# Mutating a minibinder against a nuclear transport factor 2 family protein

The target was a nuclear transport factor 2 family protein from Alphaproteobacteria.

Target sequence: MKFGTSLALAAVLFSNIAIAQDESSRRTLPPMPEIAAPVVAQGMDANTKRVADHAWSLFVRAWGTGEWEPFLALTTDDFQFHFPQGDFAGLHEGPDGKKQLMAWARYHQQAGDRIRSVLERATYGGDTAVFESAAESIPAGFYRNYEVIIFKVRGDRISALREYWNVLEPGADATGN

Starting binder sequence: MDILERVKTMSDEEVVAAIIREAGRDVTDEEARYLREMYRMLKTRKGGLPVEQIFVMLLRYARRYYR

Modelled complex:
Amino acid sequence: MKFGTSLALAAVLFSNIAIAQDESSRRTLPPMPEIAAPVVAQGMDANTKRVADHAWSLFVRAWGTGEWEPFLALTTDDFQFHFPQGDFAGLHEGPDGKKQLMAWARYHQQAGDRIRSVLERATYGGDTAVFESAAESIPAGFYRNYEVIIFKVRGDRISALREYWNVLEPGADATGN
Amino acid sequence: MDILERVKTMSDEEVVAAIIREAGRDVTDEEARYLREMYRMLKTRKGGLPVEQIFVMLLRYARRYYR
Repeated sequence: MKFGTSLALAAVLFSNIAIAQDESSRRTLPPMPEIAAPVVAQGMDANTKRVADHAWSLFVRAWGTGEWEPFLALTTDDFQFHFPQGDFAGLHEGPDGKKQLMAWARYHQQAGDRIRSVLERATYGGDTAVFESAAESIPAGFYRNYEVIIFKVRGDRISALREYWNVLEPGADATGN
Repeated sequence: MDILERVKTMSDEEVVAAIIREAGRDVTDEEARYLREMYRMLKTRKGGLPVEQIFVMLLRYARRYYR
């Protein structure tokens, strides 16, 4: 940040030419959203763990069997979710949140998608649980990734899902090579 | 226009055919079916990747594992 101040006037004249010539998408990425202050979790809430573990088990079962209805039933009517990529990328909230979740689940159910998940770590704090897992297609060999799956709990249900995932290159071994 | 720009306008079948062609390998019918399933899983179902990235990934796979 300190580098820009003394060059501001000269940069204005060259910036018109540089802006016109610099169409690199890596230099024109949208600004990072304002980052909210972090929420510091206060110990482990036994209800949060109980409900989140149930949600995790239903989520894994849904991916393994295509039985999405039990997982959907555990979600609140005002459910929201956020995926980073794919046809359901973005934040889905408000009146459409639950509808989009149901459409997403129906899509995978109808496509016949089956995934085996192996839980690697679960972390709890406040109303939130974080599940880290490895996943692969059933049958094996078509798709593998590592995932971070985050549930927010409210009462006896989950009120939010956020997921992050990578995609492993086909043919990579379990170590990502 | 290079292949990575061209694949953005191709159908799924055209992309897989382009991968096979660019790999320069003998690909059996079963191997081609396997590539199509990998492509499907990477694109829209679970992976959600852009087609040009899938092209590079599967081209690398075909060159490494097919004859």

All structures and outcomes here were computed rather than measured, with each effect judged by comparing predicted interfaces.

## Mutant 1: R45K + K46E

In the starting binder, Arg45 of helix 3 lay against the target's Tyr107 and Ala111 and formed a salt bridge with its Asp113. Binder Lys46, in the following loop, touched target Trp63 and Tyr143 and paired with target Glu147 and Glu163.

The mutant was predicted to bind more weakly and was set aside. It could not be placed reliably on the target. A carboxylate facing glutamates would plausibly be repelled, but that effect could not be separated from the loss of the arginine.

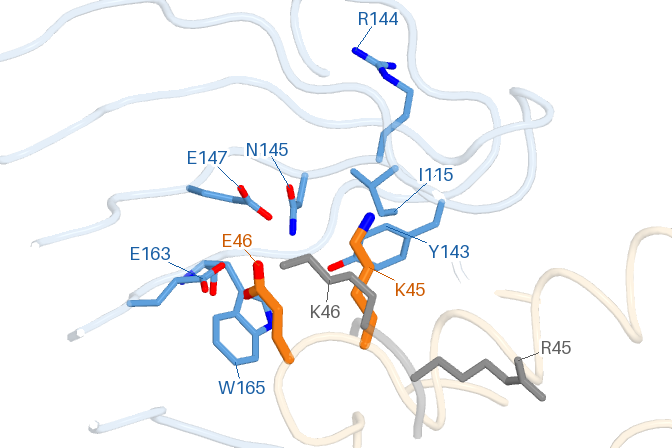
R45K + K46E overlaid on the earlier pose near target Tyr143, Glu147 and Glu163, with old side chains gray, new ones orange and target residues blue. Throughout, dashed lines are the polar contacts of just the one model drawn; only those that persist from model to model count as bonds in the text.

## Mutant 2: L42H + K46F + Y65H

Binder Leu42 rested on target Tyr143, the binder's Lys46 held its salt bridges, and its Tyr65 hydrogen-bonded to the backbone of target Gly171.

This combination was a better predicted binder and became the best design so far. In a shifted pose, binder His42 still met target Tyr143, and binder His65 touched target Ala172. Binder Phe46 gave up the salt bridges and sat among the target's Trp63, Asp113, Ile115 and Tyr143. A ring probably suited that largely aromatic and aliphatic pocket, although no single mutation could be credited.

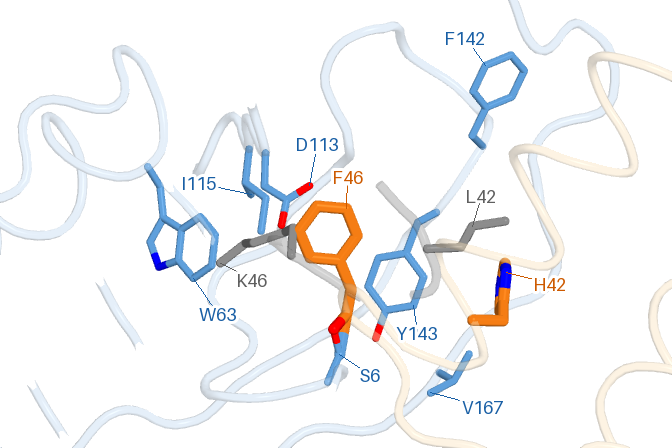
L42H + K46F with target Trp63, Asp113, Ile115 and Tyr143.

## Mutant 3: L49V

Leu49, in the binder's loop, leaned on target Val167. With valine there, the design was predicted to bind more weakly, so leucine stayed.

Valine still reached the same partner, but the binder moved, and its Tyr61 lost a hydrogen bond to the backbone of target Gly171. The shorter side chain may have kept its own contact at the expense of the fit elsewhere.

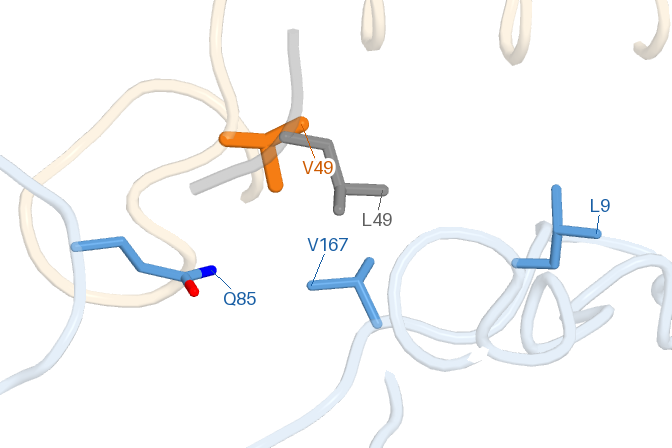
L49V beside target Gln85 and Val167.

## Mutant 4: K43P + R45Y + F46Q

Binder Lys43 had no lasting contact with the target, binder Arg45 paired with target Asp113, and binder Phe46 occupied the pocket by target Trp63.

The result was a far poorer predicted binder and was dropped. No dependable pose emerged. Proline could have disrupted helix 3, tyrosine could have crowded the interface, and glutamine removed an aromatic ring, but their shares of the loss were unknown.

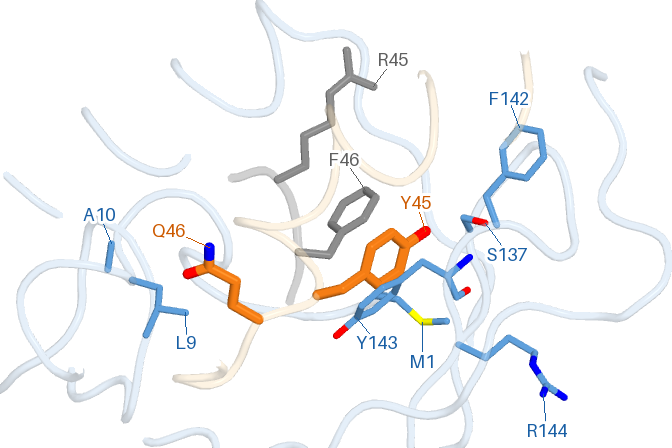
R45Y + F46Q superimposed on the earlier pose, with target Ser137, Phe142 and Tyr143.

## Mutant 5: G48A + V51L + E52K

The binder's loop residue Gly48 only grazed target Gln85 and Gly86, while Val51 and Glu52 in its helix 4 had no steady partners on the target.

Predicted binding weakened, and none of these mutations was kept. The binder's placement was too uncertain to explain why. One possibility was that the loop needed a backbone conformation that only glycine adopts easily.

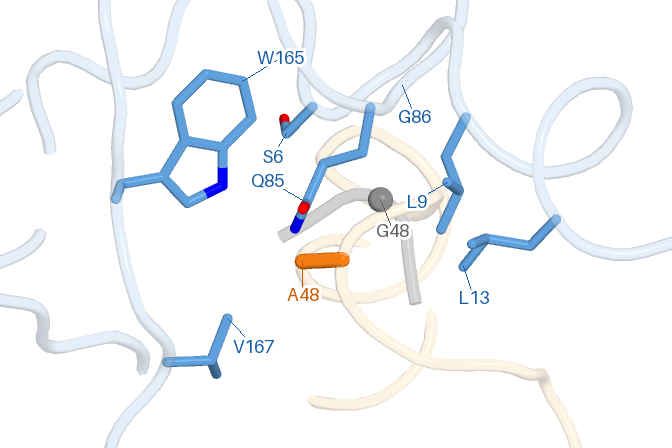
G48A overlaid on the earlier pose near target Gln85, Gly86 and Trp165.

## Mutant 6: R45A

Trimming binder Arg45 to alanine removed its salt bridge with target Asp113. The mutant was predicted to bind far more tightly and took over as the best design so far.

Binder Ala45 nestled against the target's Phe88, Tyr107 and His108. Binder Arg40 gained a hydrogen bond to target Tyr107, although binder Tyr61 lost its bond to target Gly171. A methyl group probably let this end of helix 3 seat snugly against the aromatic surface, which may have been worth more than a salt bridge made by a long, flexible side chain.

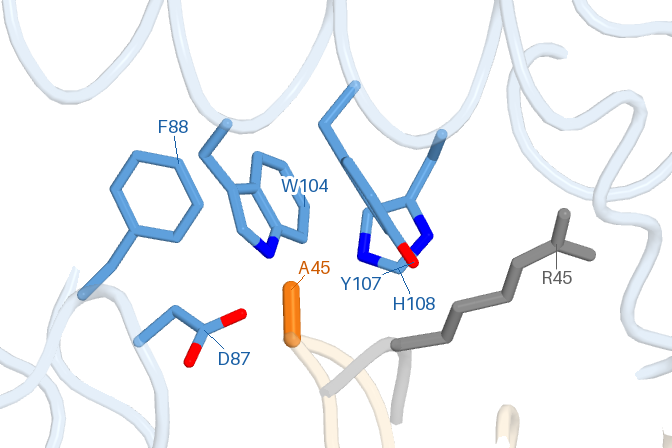
R45A with target Phe88, Tyr107 and His108, the old binder superimposed on the new pose.

## Mutant 7: L49R

Here the binder leucine touching target Val167 became arginine. This made a far poorer predicted binder, and leucine was retained.

Arginine still touched the valine, but the pose changed, and binder Arg40 and Thr44 lost their hydrogen bonds to target Tyr107. Together with L49V, this suggested that the position needed both the reach and the nonpolar character of leucine to keep the binder aligned.

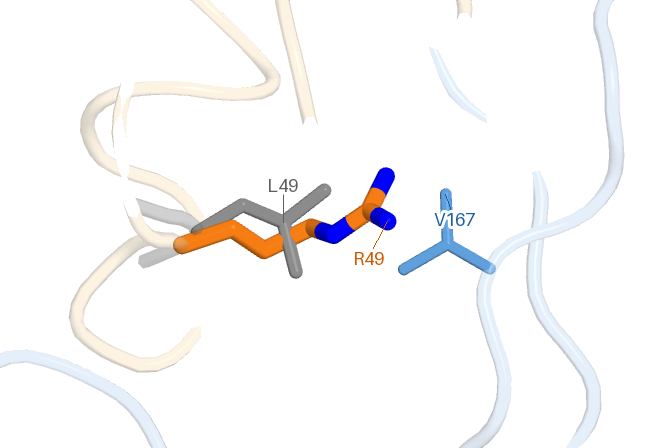
L49R beside target Val167, with the old binder overlaid on the new pose.

## Mutant 8: F46V

Binder Phe46 was now surrounded by the target's Trp63, His108, Asp113, Ile115 and Tyr143. The valine mutant was predicted to bind more weakly and was not carried forward.

Binder Val46 instead touched target Phe83, Glu163 and Trp165, and its backbone hydrogen-bonded to target Trp104 and His108. The accompanying shift again broke the bonds from binder Arg40 and Thr44 to target Tyr107. Hydrophobicity alone seemed insufficient, and the pocket probably preferred the size and flat face of a ring.

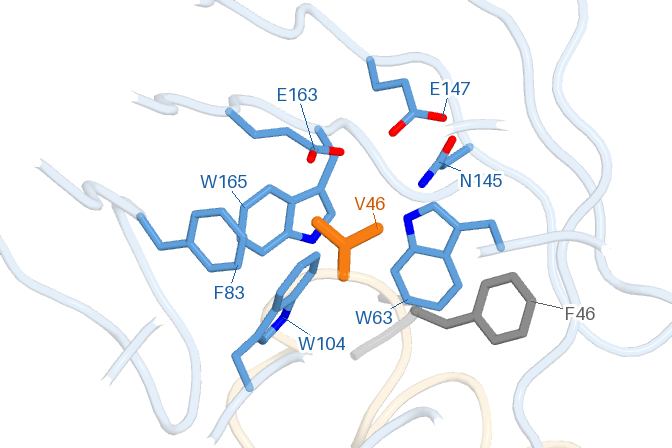
F46V among target Trp63, Phe83, Trp104 and Trp165, with the old binder placed on the new pose.

## Mutant 9: F46H + L58Y + R60F

Besides the binder's pocket residue Phe46, this mutant replaced its Leu58, which brushed target Pro170, and its Arg60, which formed a salt bridge with target Glu169.

It was predicted to bind far more weakly and was discarded. There was no trustworthy pose to inspect. A smaller, more polar ring in the pocket and the loss of the charge pair were both plausible costs.

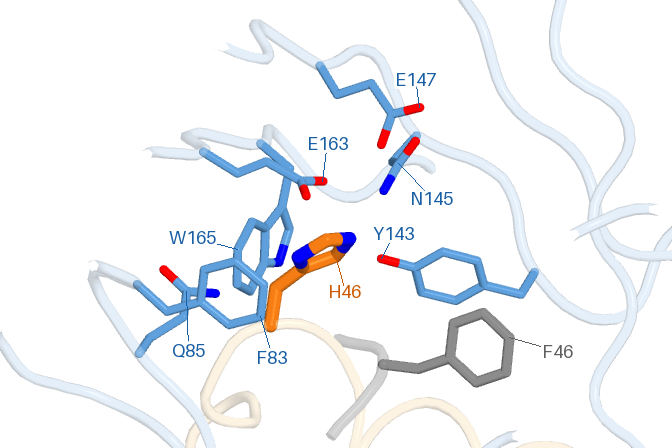
F46H superimposed on the earlier pose near target Tyr143, Glu147, Glu163 and Trp165.

## Mutant 10: M57N

Met57, on the binder's helix 4, lay across target Glu169 and Pro170. Asparagine gave a poorer predicted binder, so methionine remained.

The new side chain only skimmed target Glu169 and no longer reached the proline, which binder Leu58 touched in the shifted pose. A short, polar amide was probably a poor cover for the nonpolar proline ring.

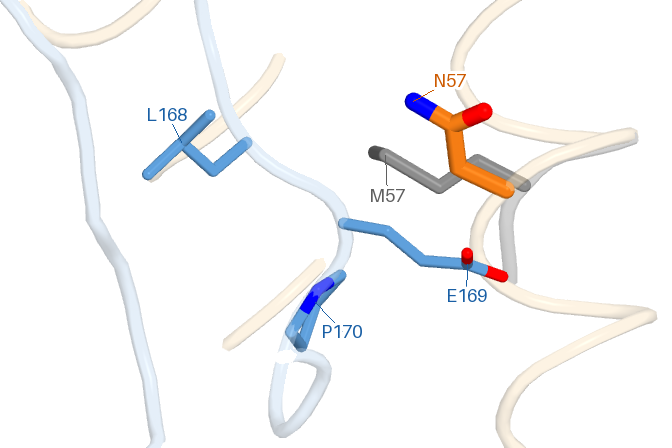
M57N with target Leu168, Glu169 and Pro170.

## Mutant 11: R40I + G47D + Y61R

Binder Arg40 hydrogen-bonded to target Tyr107 and paired with target Asp113. The backbone of binder Gly47 bonded to target Gln85 and Trp165, and binder Tyr61 rested on target Pro170.

Predicted binding was far weaker, leaving the best design so far unchanged. The complex could not be modelled with confidence. Each mutation altered a residue engaged with the target, so any of them could have contributed.

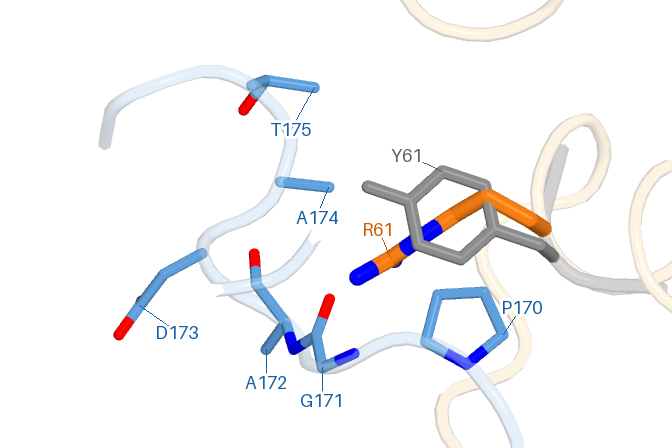
Y61R overlaid on the earlier pose beside target Pro170, Gly171 and Ala172.

## Mutant 12: A17D + Y34E

Ala17, in the binder's helix 2, made no persistent target contact, whereas Tyr34 in its helix 3 lay against target Phe142. The mutant was predicted to bind more tightly, and both mutations were carried forward.

Binder Asp17 likewise had no steady partner, and binder Glu34 still touched target Phe142. As the pose adjusted, the backbone of binder Ala45 gained a hydrogen bond to target His108, while other contacts were lost, including that alanine's with target Phe88. These exchanges did not clearly explain the gain or show which mutation produced it.

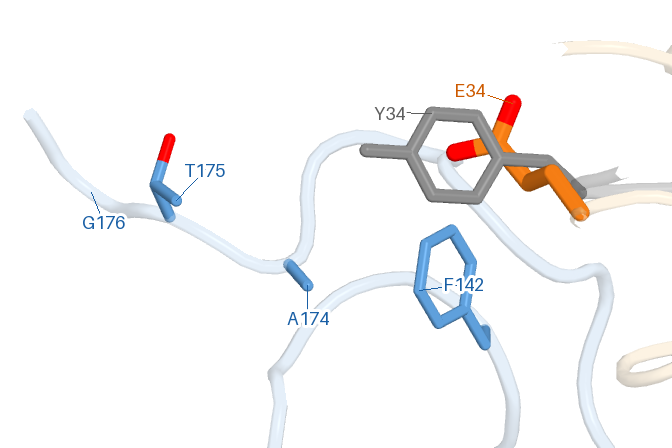
Y34E with target Phe142, Ala174 and Thr175.

## Mutant 13: A45R

This mutation restored the original arginine in place of binder Ala45, whose backbone was bonded to target His108. The reversion was a far poorer predicted binder, and alanine stayed.

The salt bridge with target Asp113 returned, but the binder shifted, losing the backbone bond and the bond from its Arg40 to target Tyr107. This mirrored R45A and strengthened the inference that a close fit mattered more here than charge pairing.

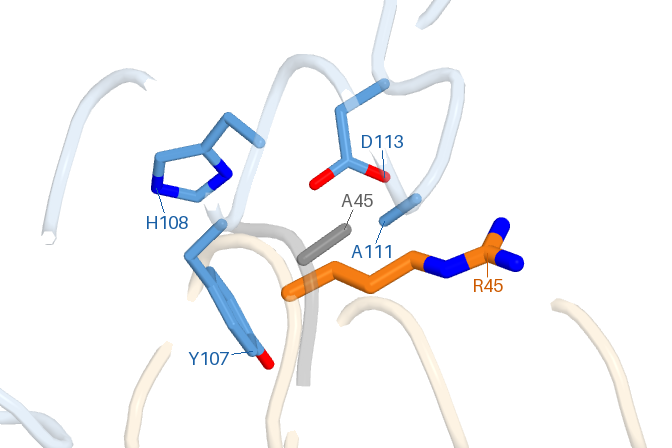
A45R with target Tyr107, His108, Ala111 and Asp113.

## Mutant 14: P50S

Pro50, in the binder's loop just before helix 4, had no steady contact with the target. With serine in its place, the design was predicted to bind far more weakly and was rejected.

Serine lightly touched target Gly86. In the altered pose, binder Glu34 left target Phe142, binder His42 left target Pro170, and binder Ala45 lost its bond to target His108. Proline restricts the backbone, so it may have held the loop in a shape that positioned the rest of the interface.

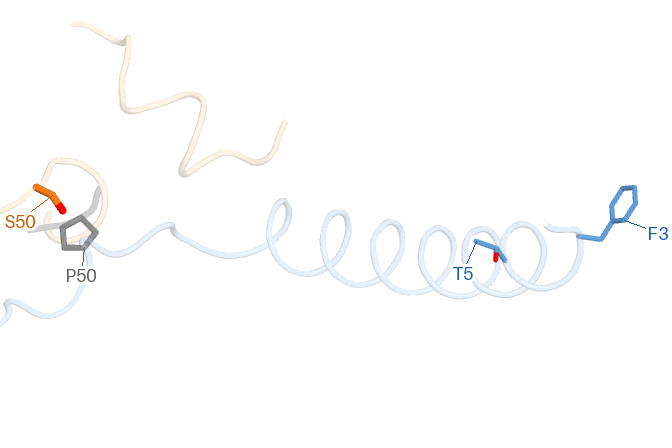
P50S with target Phe3 and Thr5.

## Mutant 15: D2S + S11N + M57L

The binder's Asp2 and Ser11 sat in loops without lasting target contacts, while its Met57 touched target Pro170. Together, the mutations made a far poorer predicted binder and were not kept.

Neither new loop residue engaged the target, and binder Leu57 met target Glu169 and Pro170. The pose moved, separating binder Met41 from target Phe142 and breaking the bond between binder Arg40 and target Tyr107. Contacts at the mutated sites did not account for so large a loss.

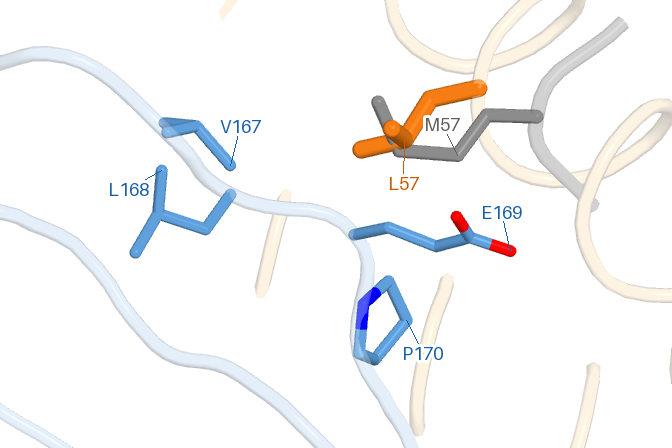
M57L with target Val167, Leu168, Glu169 and Pro170.

## Mutant 16: D2S + M57L

The binder's noncontacting Asp2 and its Met57, on target Pro170, were mutated again, this time with its Ser11 intact. The mutant was predicted to bind about as tightly as the best design so far, which was retained.

Binder Leu57 again covered target Glu169 and Pro170, and in a shifted pose binder Arg64 gained a salt bridge with that glutamate. Leucine therefore seemed an adequate nonpolar substitute. The comparison pointed to S11N as the cause of the previous loss, at least in that combination, perhaps through an effect on the binder's own fold.

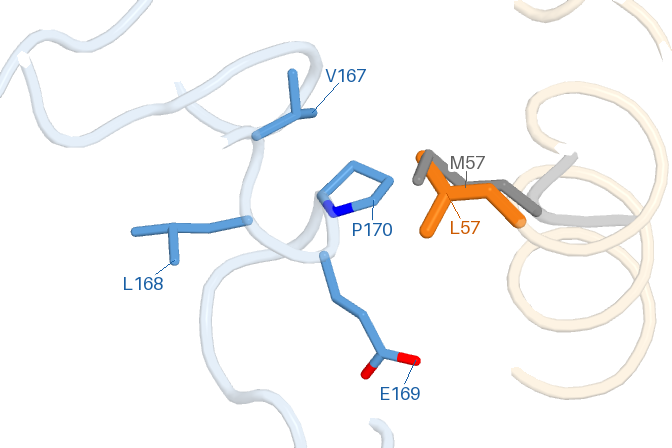
M57L beside target Glu169 and Pro170.

## The best design and what the target favored

Mutant 12 was the best design overall and a far better predicted binder than the start. It carried A17D + Y34E + L42H + R45A + K46F + Y65H.

Final sequence: MDILERVKTMSDEEVVDAIIREAGRDVTDEEARELREMYRMHKTAFGGLPVEQIFVMLLRYARRHYR

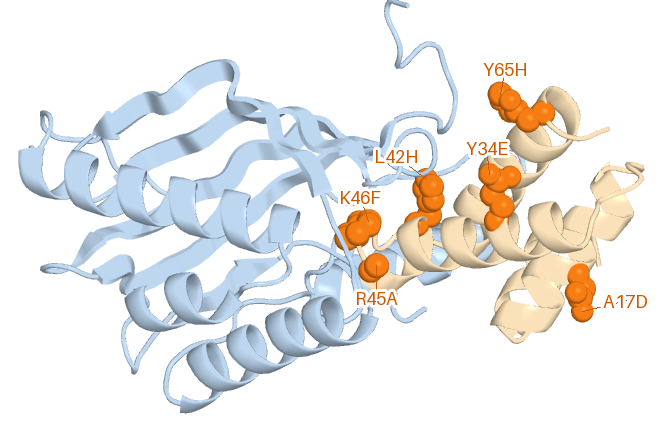
The whole final complex, with the target pale blue, the binder pale orange and side chains that differ from the start as orange spheres.

The final interface, which was modelled with confidence, ran along the binder's helix 3, the following loop and helix 4. The predictions most clearly favored a small residue at binder position 45, where alanine sat close to target His108. At binder position 46 they favored phenylalanine, whose ring lay among target Trp63, His108, Ile115 and Tyr143. They also preferred leucine at binder position 49, against target Val167, and a sizeable nonpolar residue, methionine or leucine, at binder position 57, against target Pro170. Binder Pro50 appeared to support these contacts by shaping the loop.

Other contacts were present but never tested singly. Binder Glu34, Met38, Met41 and His42 covered the patch formed by target Phe142 and Tyr143, and the backbone of binder Gly47 bonded to target Gln85 and Trp165. Binder Arg40 and Arg60 paired with target Asp113 and Glu169, respectively, and binder Tyr61 rested on target Pro170 and Gly171.

In the binder, the predictions argued against arginine at position 45 despite its salt bridge, valine at 46, valine or arginine at 49, and asparagine at 57. They also favored keeping Pro50 and probably Ser11, even though neither made steady contact with the target.